Side-chain substitutions in a nanobody against LolB

The target was the outer-membrane lipoprotein LolB from Candidatus Erwinia haradaeae.

Target sequence: MMLAVYRFIVQFVFFSSSLLTACSQYPAQNPIDRQKITSLWPIHEKLVQQITHYQTHGTLSGFSGHHKIFIRFYWQQTSPYHYKLIFINPLGATELQLIQEGAIVQIMTQKAKYVISEKHAEQVIYKLTGMHISLENFRQWIMGLPGNSTDFKLYEQHLLRRVYFNDVSKRLYIVYLAYKKEFGLPLMPTRIEVHQDKKYIQLKID

Starting nanobody, numbered sequentially along the chain: QVQLQESGGGLVQPGGSLRLSCAASGTSEDLLLAGWYRQAPGKERELVASIFSGGHTNYAESVEGRFTISRDNVKNTLYLQMNSLKPEDTAMYYCRDILINSWGQGTQVTVSS

In silico complex, binder last:
Amino acid sequence: MMLAVYRFIVQFVFFSSSLLTACSQYPAQNPIDRQKITSLWPIHEKLVQQITHYQTHGTLSGFSGHHKIFIRFYWQQTSPYHYKLIFINPLGATELQLIQEGAIVQIMTQKAKYVISEKHAEQVIYKLTGMHISLENFRQWIMGLPGNSTDFKLYEQHLLRRVYFNDVSKRLYIVYLAYKKEFGLPLMPTRIEVHQDKKYIQLKID
Amino acid sequence: QVQLQESGGGLVQPGGSLRLSCAASGTSEDLLLAGWYRQAPGKERELVASIFSGGHTNYAESVEGRFTISRDNVKNTLYLQMNSLKPEDTAMYYCRDILINSWGQGTQVTVSS
Repeated sequence: MMLAVYRFIVQFVFFSSSLLTACSQYPAQNPIDRQKITSLWPIHEKLVQQITHYQTHGTLSGFSGHHKIFIRFYWQQTSPYHYKLIFINPLGATELQLIQEGAIVQIMTQKAKYVISEKHAEQVIYKLTGMHISLENFRQWIMGLPGNSTDFKLYEQHLLRRVYFNDVSKRLYIVYLAYKKEFGLPLMPTRIEVHQDKKYIQLKID
Repeated sequence: QVQLQESGGGLVQPGGSLRLSCAASGTSEDLLLAGWYRQAPGKERELVASIFSGGHTNYAESVEGRFTISRDNVKNTLYLQMNSLKPEDTAMYYCRDILINSWGQGTQVTVSS
């Protein structure tokens, strides 16, 4: 054992003297000096995706055809799969809730709760807003996430600026106009426009 | 948004039947969650029956088993079949689009001997 180690060391020394500069010259993996900083988006996206409890509220406004839309909304989330979207008609006391609880979607009024399909939930949102929006799209968008889109642009490599859904027949796109910082949260959107065909609605988050 | 027009009210004897209709028109979409309400003189308006577009229904106890709410999706029309009518069913009956809080003008139902 010692003799084998000694022969190995001697052989290594012979080889080392011819490679002195080579050992100090491992091909320097020149890290790209520009730091590839380059995008804070993956970090921001991950922080937002880790949020479980989130609530916010605001106003949807715009035009669907010749009809003016103005509706208050509340969002209450305990996980990405457990949340409710509450709409309040500003002219009356009618409260409507769309509720996701795992795989189950429900609509609730003052009098009753009904199990519905995800397609029915989208039809309800369409009736109220004039826009084809799923509950999952609404969740992603109000949190500043692109959903299933891979075609989006960023502010400063950090936050969503625009999201395109070019593989949908209706040329849907989202514009993010403002963000705010609140204690304990990453930057979250405060003004969003949803564009579909020639129509748009604005979400203002309080 | 939506205009709702009720029809089919009238005078009927106890034990008789009526069928109310509510036609939805305007630029609004389908009646996704809609219902019938009634108001007797001196009383508050009360829910009689409601239906979600998927067919789930809800009824007031006072009309359970006697009234049937239904919807024609093609005509965008809401119905209330009222059987075994009683004097207590005498009221103005209103159609409502519950999602947008829109009301019709009402149709009178009078049950008297």

All structures and binding outcomes described here were computed predictions, and none came from an assay.

Round 1 tested L33Y in the binder's CDR1, where leucine lay against target Y114. The substitution was expected to weaken the complex greatly, and the starting design remained the reference, the design to beat. The variant could not be placed reliably on the target, perhaps because an aromatic ring needed more room than the leucine had occupied.

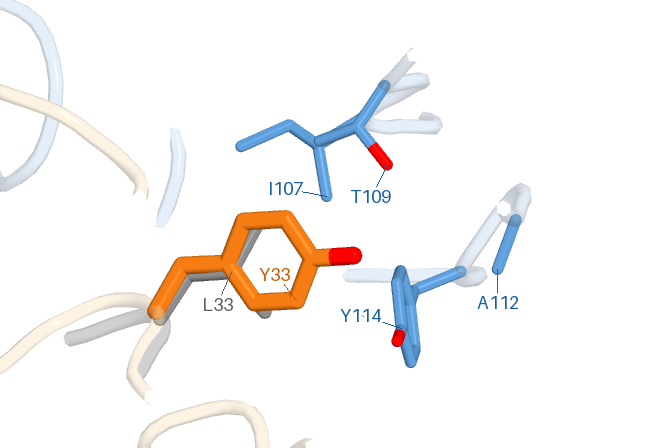
L33Y laid onto the earlier design's pose, with the old side chain gray, the new one orange, and target I107, T109, A112 and Y114 blue. Each close-up shows one of several predicted models, with close polar atoms joined by dashes; the text goes by what most predictions agree on, which may be fewer bonds.

Round 2 replaced the same leucine beside target Y114 with phenylalanine. Scoring L33F suggested far poorer binding, so leucine stayed. Again no dependable complex emerged. Since phenylalanine lacks tyrosine's hydroxyl, the ring itself was the likelier problem.

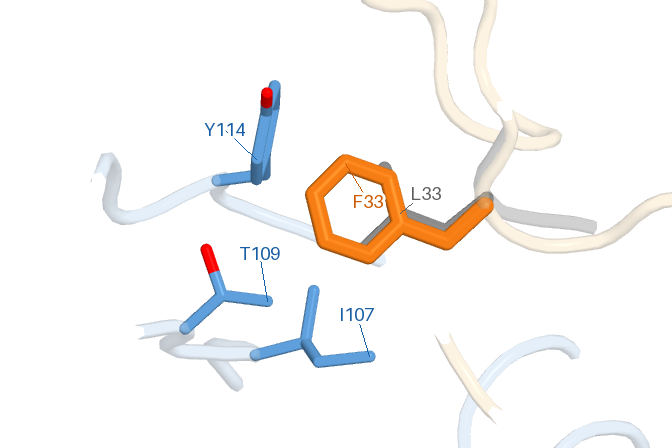
L33F laid onto the earlier design's pose, with target I107, T109 and Y114.

Round 3 made H56G in CDR2, removing a histidine that rested on target Y114. In this variant the binder's predicted hold was stronger, and it became the reference. G56 only grazed Y114, while binder N58 gained contact with target A112. Losing the side chain, or gaining glycine's backbone freedom, may have let the loop settle more comfortably.

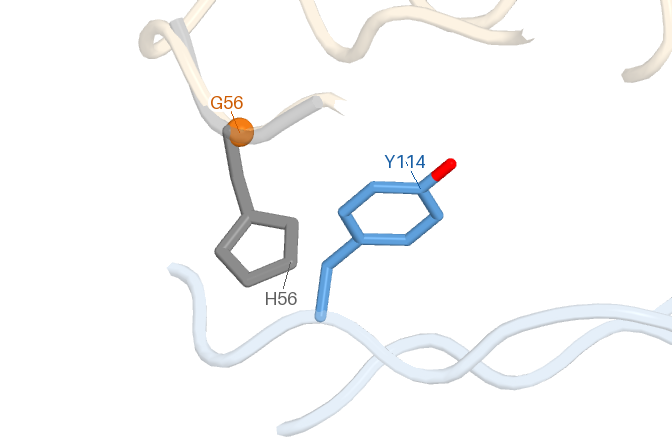
H56G beside target Y114.

Round 4 tried L31Q in CDR1, at a leucine that only brushed target K127. The complex was expected to be much weaker, and the substitution was dropped. No convincing arrangement was found, and so marginal a contact did not explain the loss. The leucine may instead have supported the shape of its own loop.

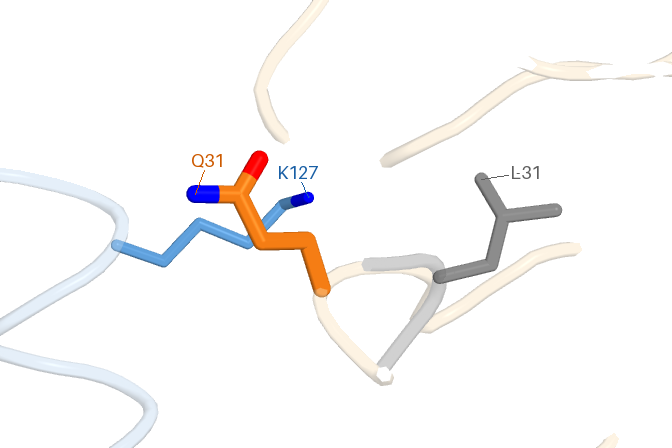
L31Q laid onto the earlier design's pose, with target K127.

Round 5 introduced F52T in CDR2, where phenylalanine sat among target I107, Y114, I116 and H120. The calculation suggested far poorer binding, and the reference stood. The variant's position on the target was uncertain. Small, partly polar threonine probably could not cover the broad, largely nonpolar patch beneath the ring.

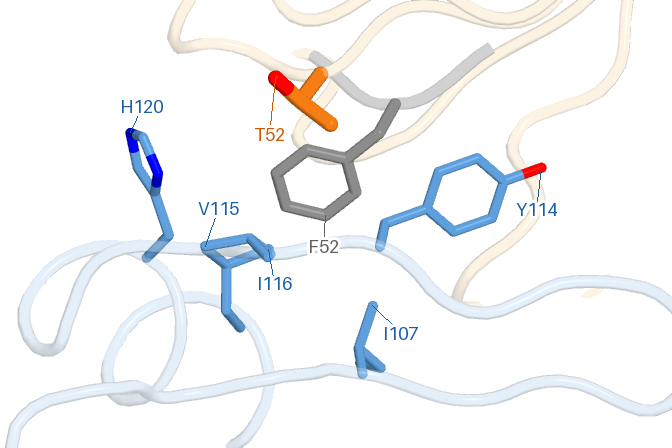
F52T with target I107, Y114, V115, I116 and H120.

Round 6 made L99M in CDR3, at a leucine nestled against target L96 and V124. The binder's modelled hold was far weaker, so leucine was retained. No trustworthy pose was obtained. Methionine is also hydrophobic but is unbranched and more flexible, which suggested that shape mattered here as well as oiliness.

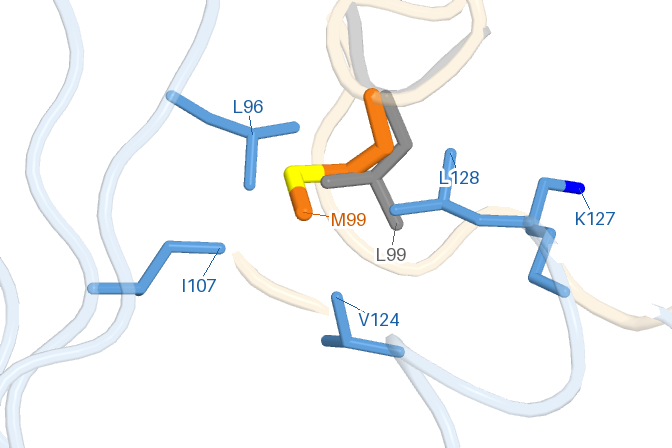
L99M laid onto the earlier design's pose, with target L96, I107, V124, K127 and L128.

Round 7 tested S28N in CDR1, where serine scarcely reached target K127. S28N was expected to strengthen the complex, and it joined H56G in the reference. N28 lay against K127, hydrogen-bonded to it through the binder's backbone, and also bonded to the lysine's backbone. Binder L99 gained contact with K127 as well. Asparagine's amide probably supplied reach and bonding geometry that serine lacked.

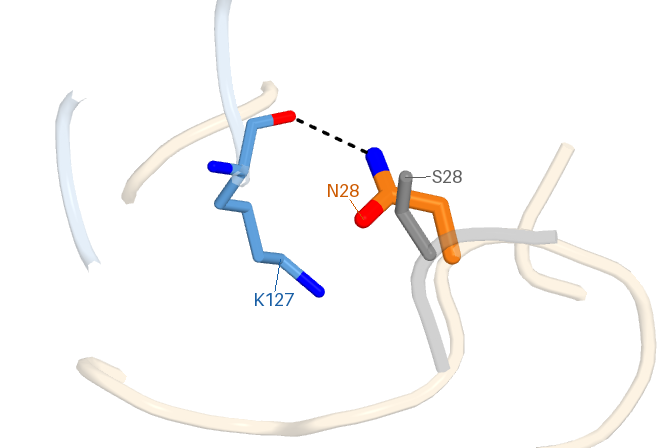
S28N beside target K127.

Round 8 tried L99Y, at the leucine that now touched target L96, V124 and K127. Scoring suggested much poorer binding, and the reference was kept. The variant had no well-defined placement. A rigid ring tipped with a hydroxyl plausibly fitted badly against the target's aliphatic side chains.

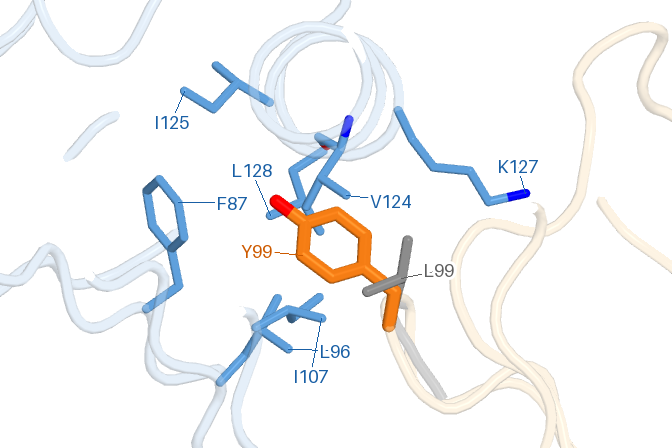
L99Y laid onto the earlier design's pose, with target F87, L96, I107, V124, I125, K127 and L128.

Round 9 made L33W, returning to the CDR1 leucine against target Y114. With tryptophan, the binder's predicted hold was far weaker, and L33 remained. No reliable complex was available to inspect, but the result agreed with those for tyrosine and phenylalanine: the space seemed too tight for an aromatic side chain.

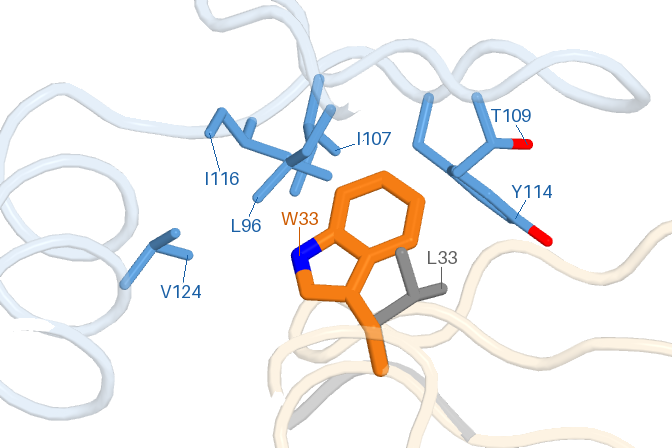
L33W laid onto the earlier design's pose, with target L96, I107, T109, Y114, I116 and V124.

Round 10 tested F52L. In the current reference, this phenylalanine touched target V124 as well as I107, Y114, I116 and H120. F52L was expected to weaken the complex greatly and was set aside. Leucine kept Y114, I116 and H120 but lost I107 and V124, and binder N28 no longer packed against target K127. As with threonine, a smaller side chain apparently could not span the patch.

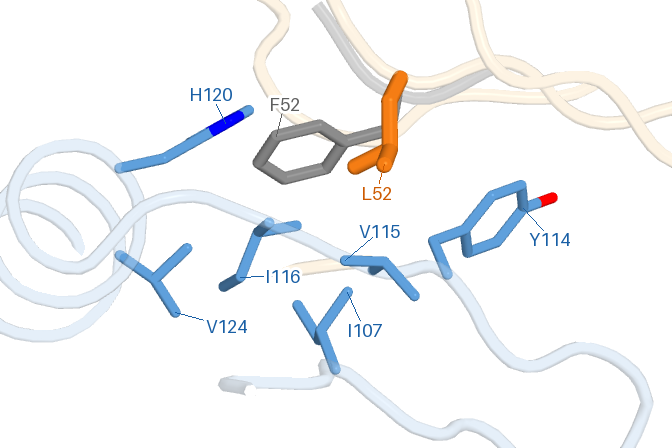
F52L with target I107, Y114, V115, I116, H120 and V124.

Round 11 introduced G55V in CDR2, at a glycine with no consistent target contact. Scoring G55V suggested far better binding, and it entered the reference alongside H56G and S28N. Valine settled against target Y114, I116 and H120, although binder L32 lost a contact with target K127. The added branched side chain probably buried more of the surface that binder F52 already partly covered.

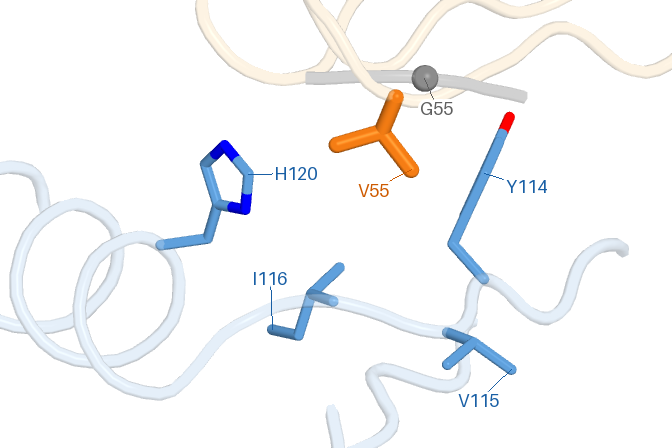
G55V with target Y114, V115, I116 and H120.

Round 12 made D97Y in CDR3, where aspartate formed a salt bridge with target K127. In this variant the computed hold was far weaker, so aspartate stayed. The binder could not be positioned with confidence. The likely cost was removing the negative charge that had paired with the lysine.

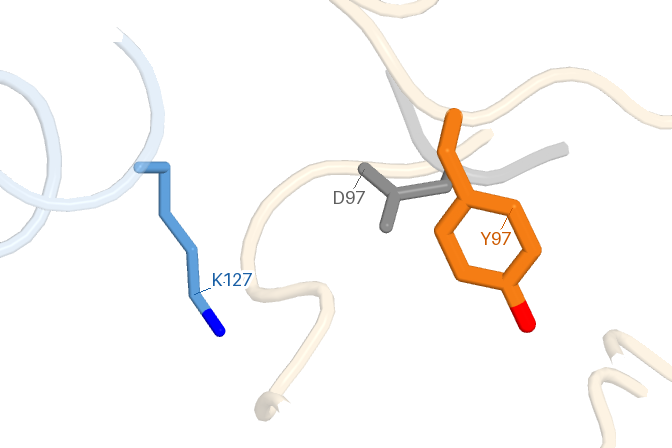
D97Y beside target K127.

Round 13 tried D97W at the same salt bridge to target K127. The complex was expected to be much weaker, and the reference did not change. Its geometry was again uncertain. Aromatic rings can associate with lysine, but neither seemed to replace the charge pair here, and their bulk may have added to the penalty.

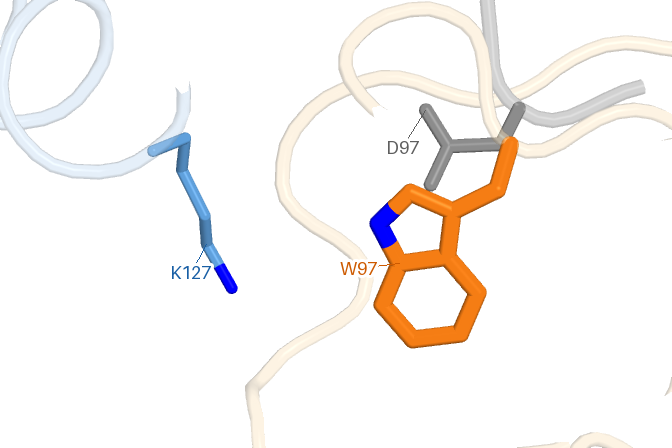
D97W beside target K127.

Round 14 tested N28Q, lengthening the CDR1 residue that touched and hydrogen-bonded to target K127. The calculation suggested poorer binding, and asparagine was retained. Q28 made no lasting contact with the target. Glutamine carries the same amide one methylene farther out, so the interaction apparently depended on length, with serine too short and glutamine too long.

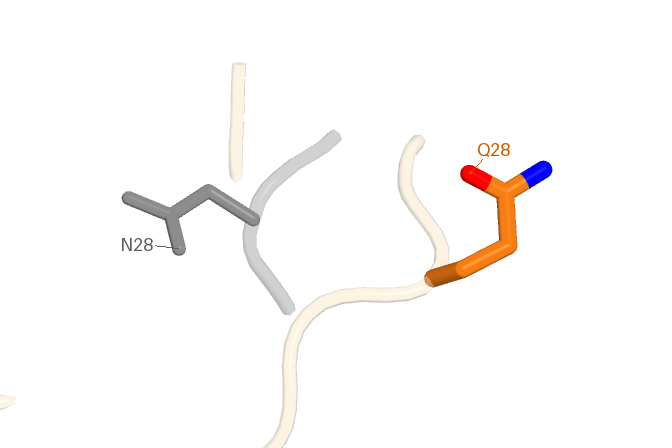
N28Q with the old binder laid onto the new pose and no target residue near enough to draw.

Round 15 made L99E, at the CDR3 leucine against target L96, V124 and K127. The binder's predicted hold was far weaker, and leucine stayed. No credible pose emerged. Despite the nearby lysine, burying a carboxylate against nonpolar residues was probably costly, and glutamate, like methionine and tyrosine, lacked leucine's compact shape.

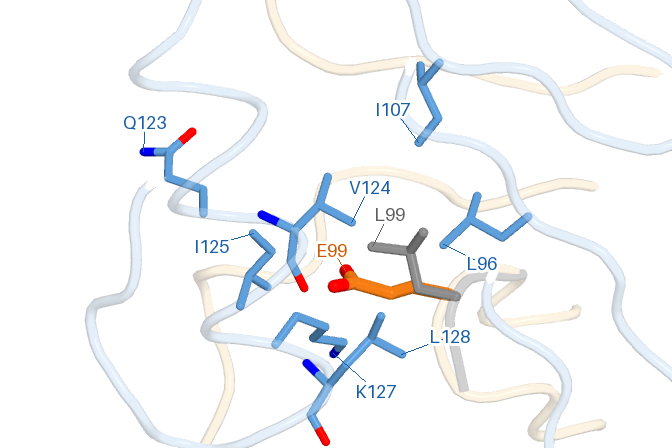
L99E laid onto the earlier design's pose, with target L96, I107, Q123, V124, I125, K127 and L128.

The best design of the series carried S28N, G55V and H56G. It had a confidently modelled interface and was predicted to bind far better than the starting nanobody.

Its sequence: QVQLQESGGGLVQPGGSLRLSCAASGTNEDLLLAGWYRQAPGKERELVASIFSGVGTNYAESVEGRFTISRDNVKNTLYLQMNSLKPEDTAMYYCRDILINSWGQGTQVTVSS

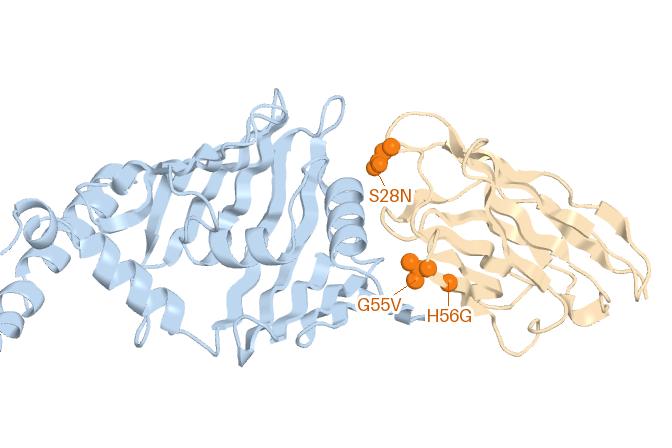
The whole final complex, with the target pale blue, the binder pale orange, and the side chains that differ from the start as orange spheres.

Taken together, the predictions favored broad nonpolar coverage of the target patch formed by I107, Y114, I116 and H120. Binder position 52 did best with phenylalanine's large ring, joined by valine at 55, while glycine was preferred to histidine at 56. Leucine was favored at binder position 33, against target Y114, and at 99, against target L96 and V124. Around target K127, the preferred binder residues were a negatively charged aspartate at 97 and a hydrogen-bonding asparagine at 28. Hydrogen bonds from binder S50 to target Y114 and from the backbone of binder D30 to target K127 were also present, though neither position was varied.

The changes to avoid in the binder, according to the same predictions, were aromatic rings at 33 or 97, smaller side chains at 52, a longer amide at 28, and methionine, tyrosine or glutamate at 99. Glutamine at 31 was also strongly disfavored, even though the leucine it replaced hardly met the target.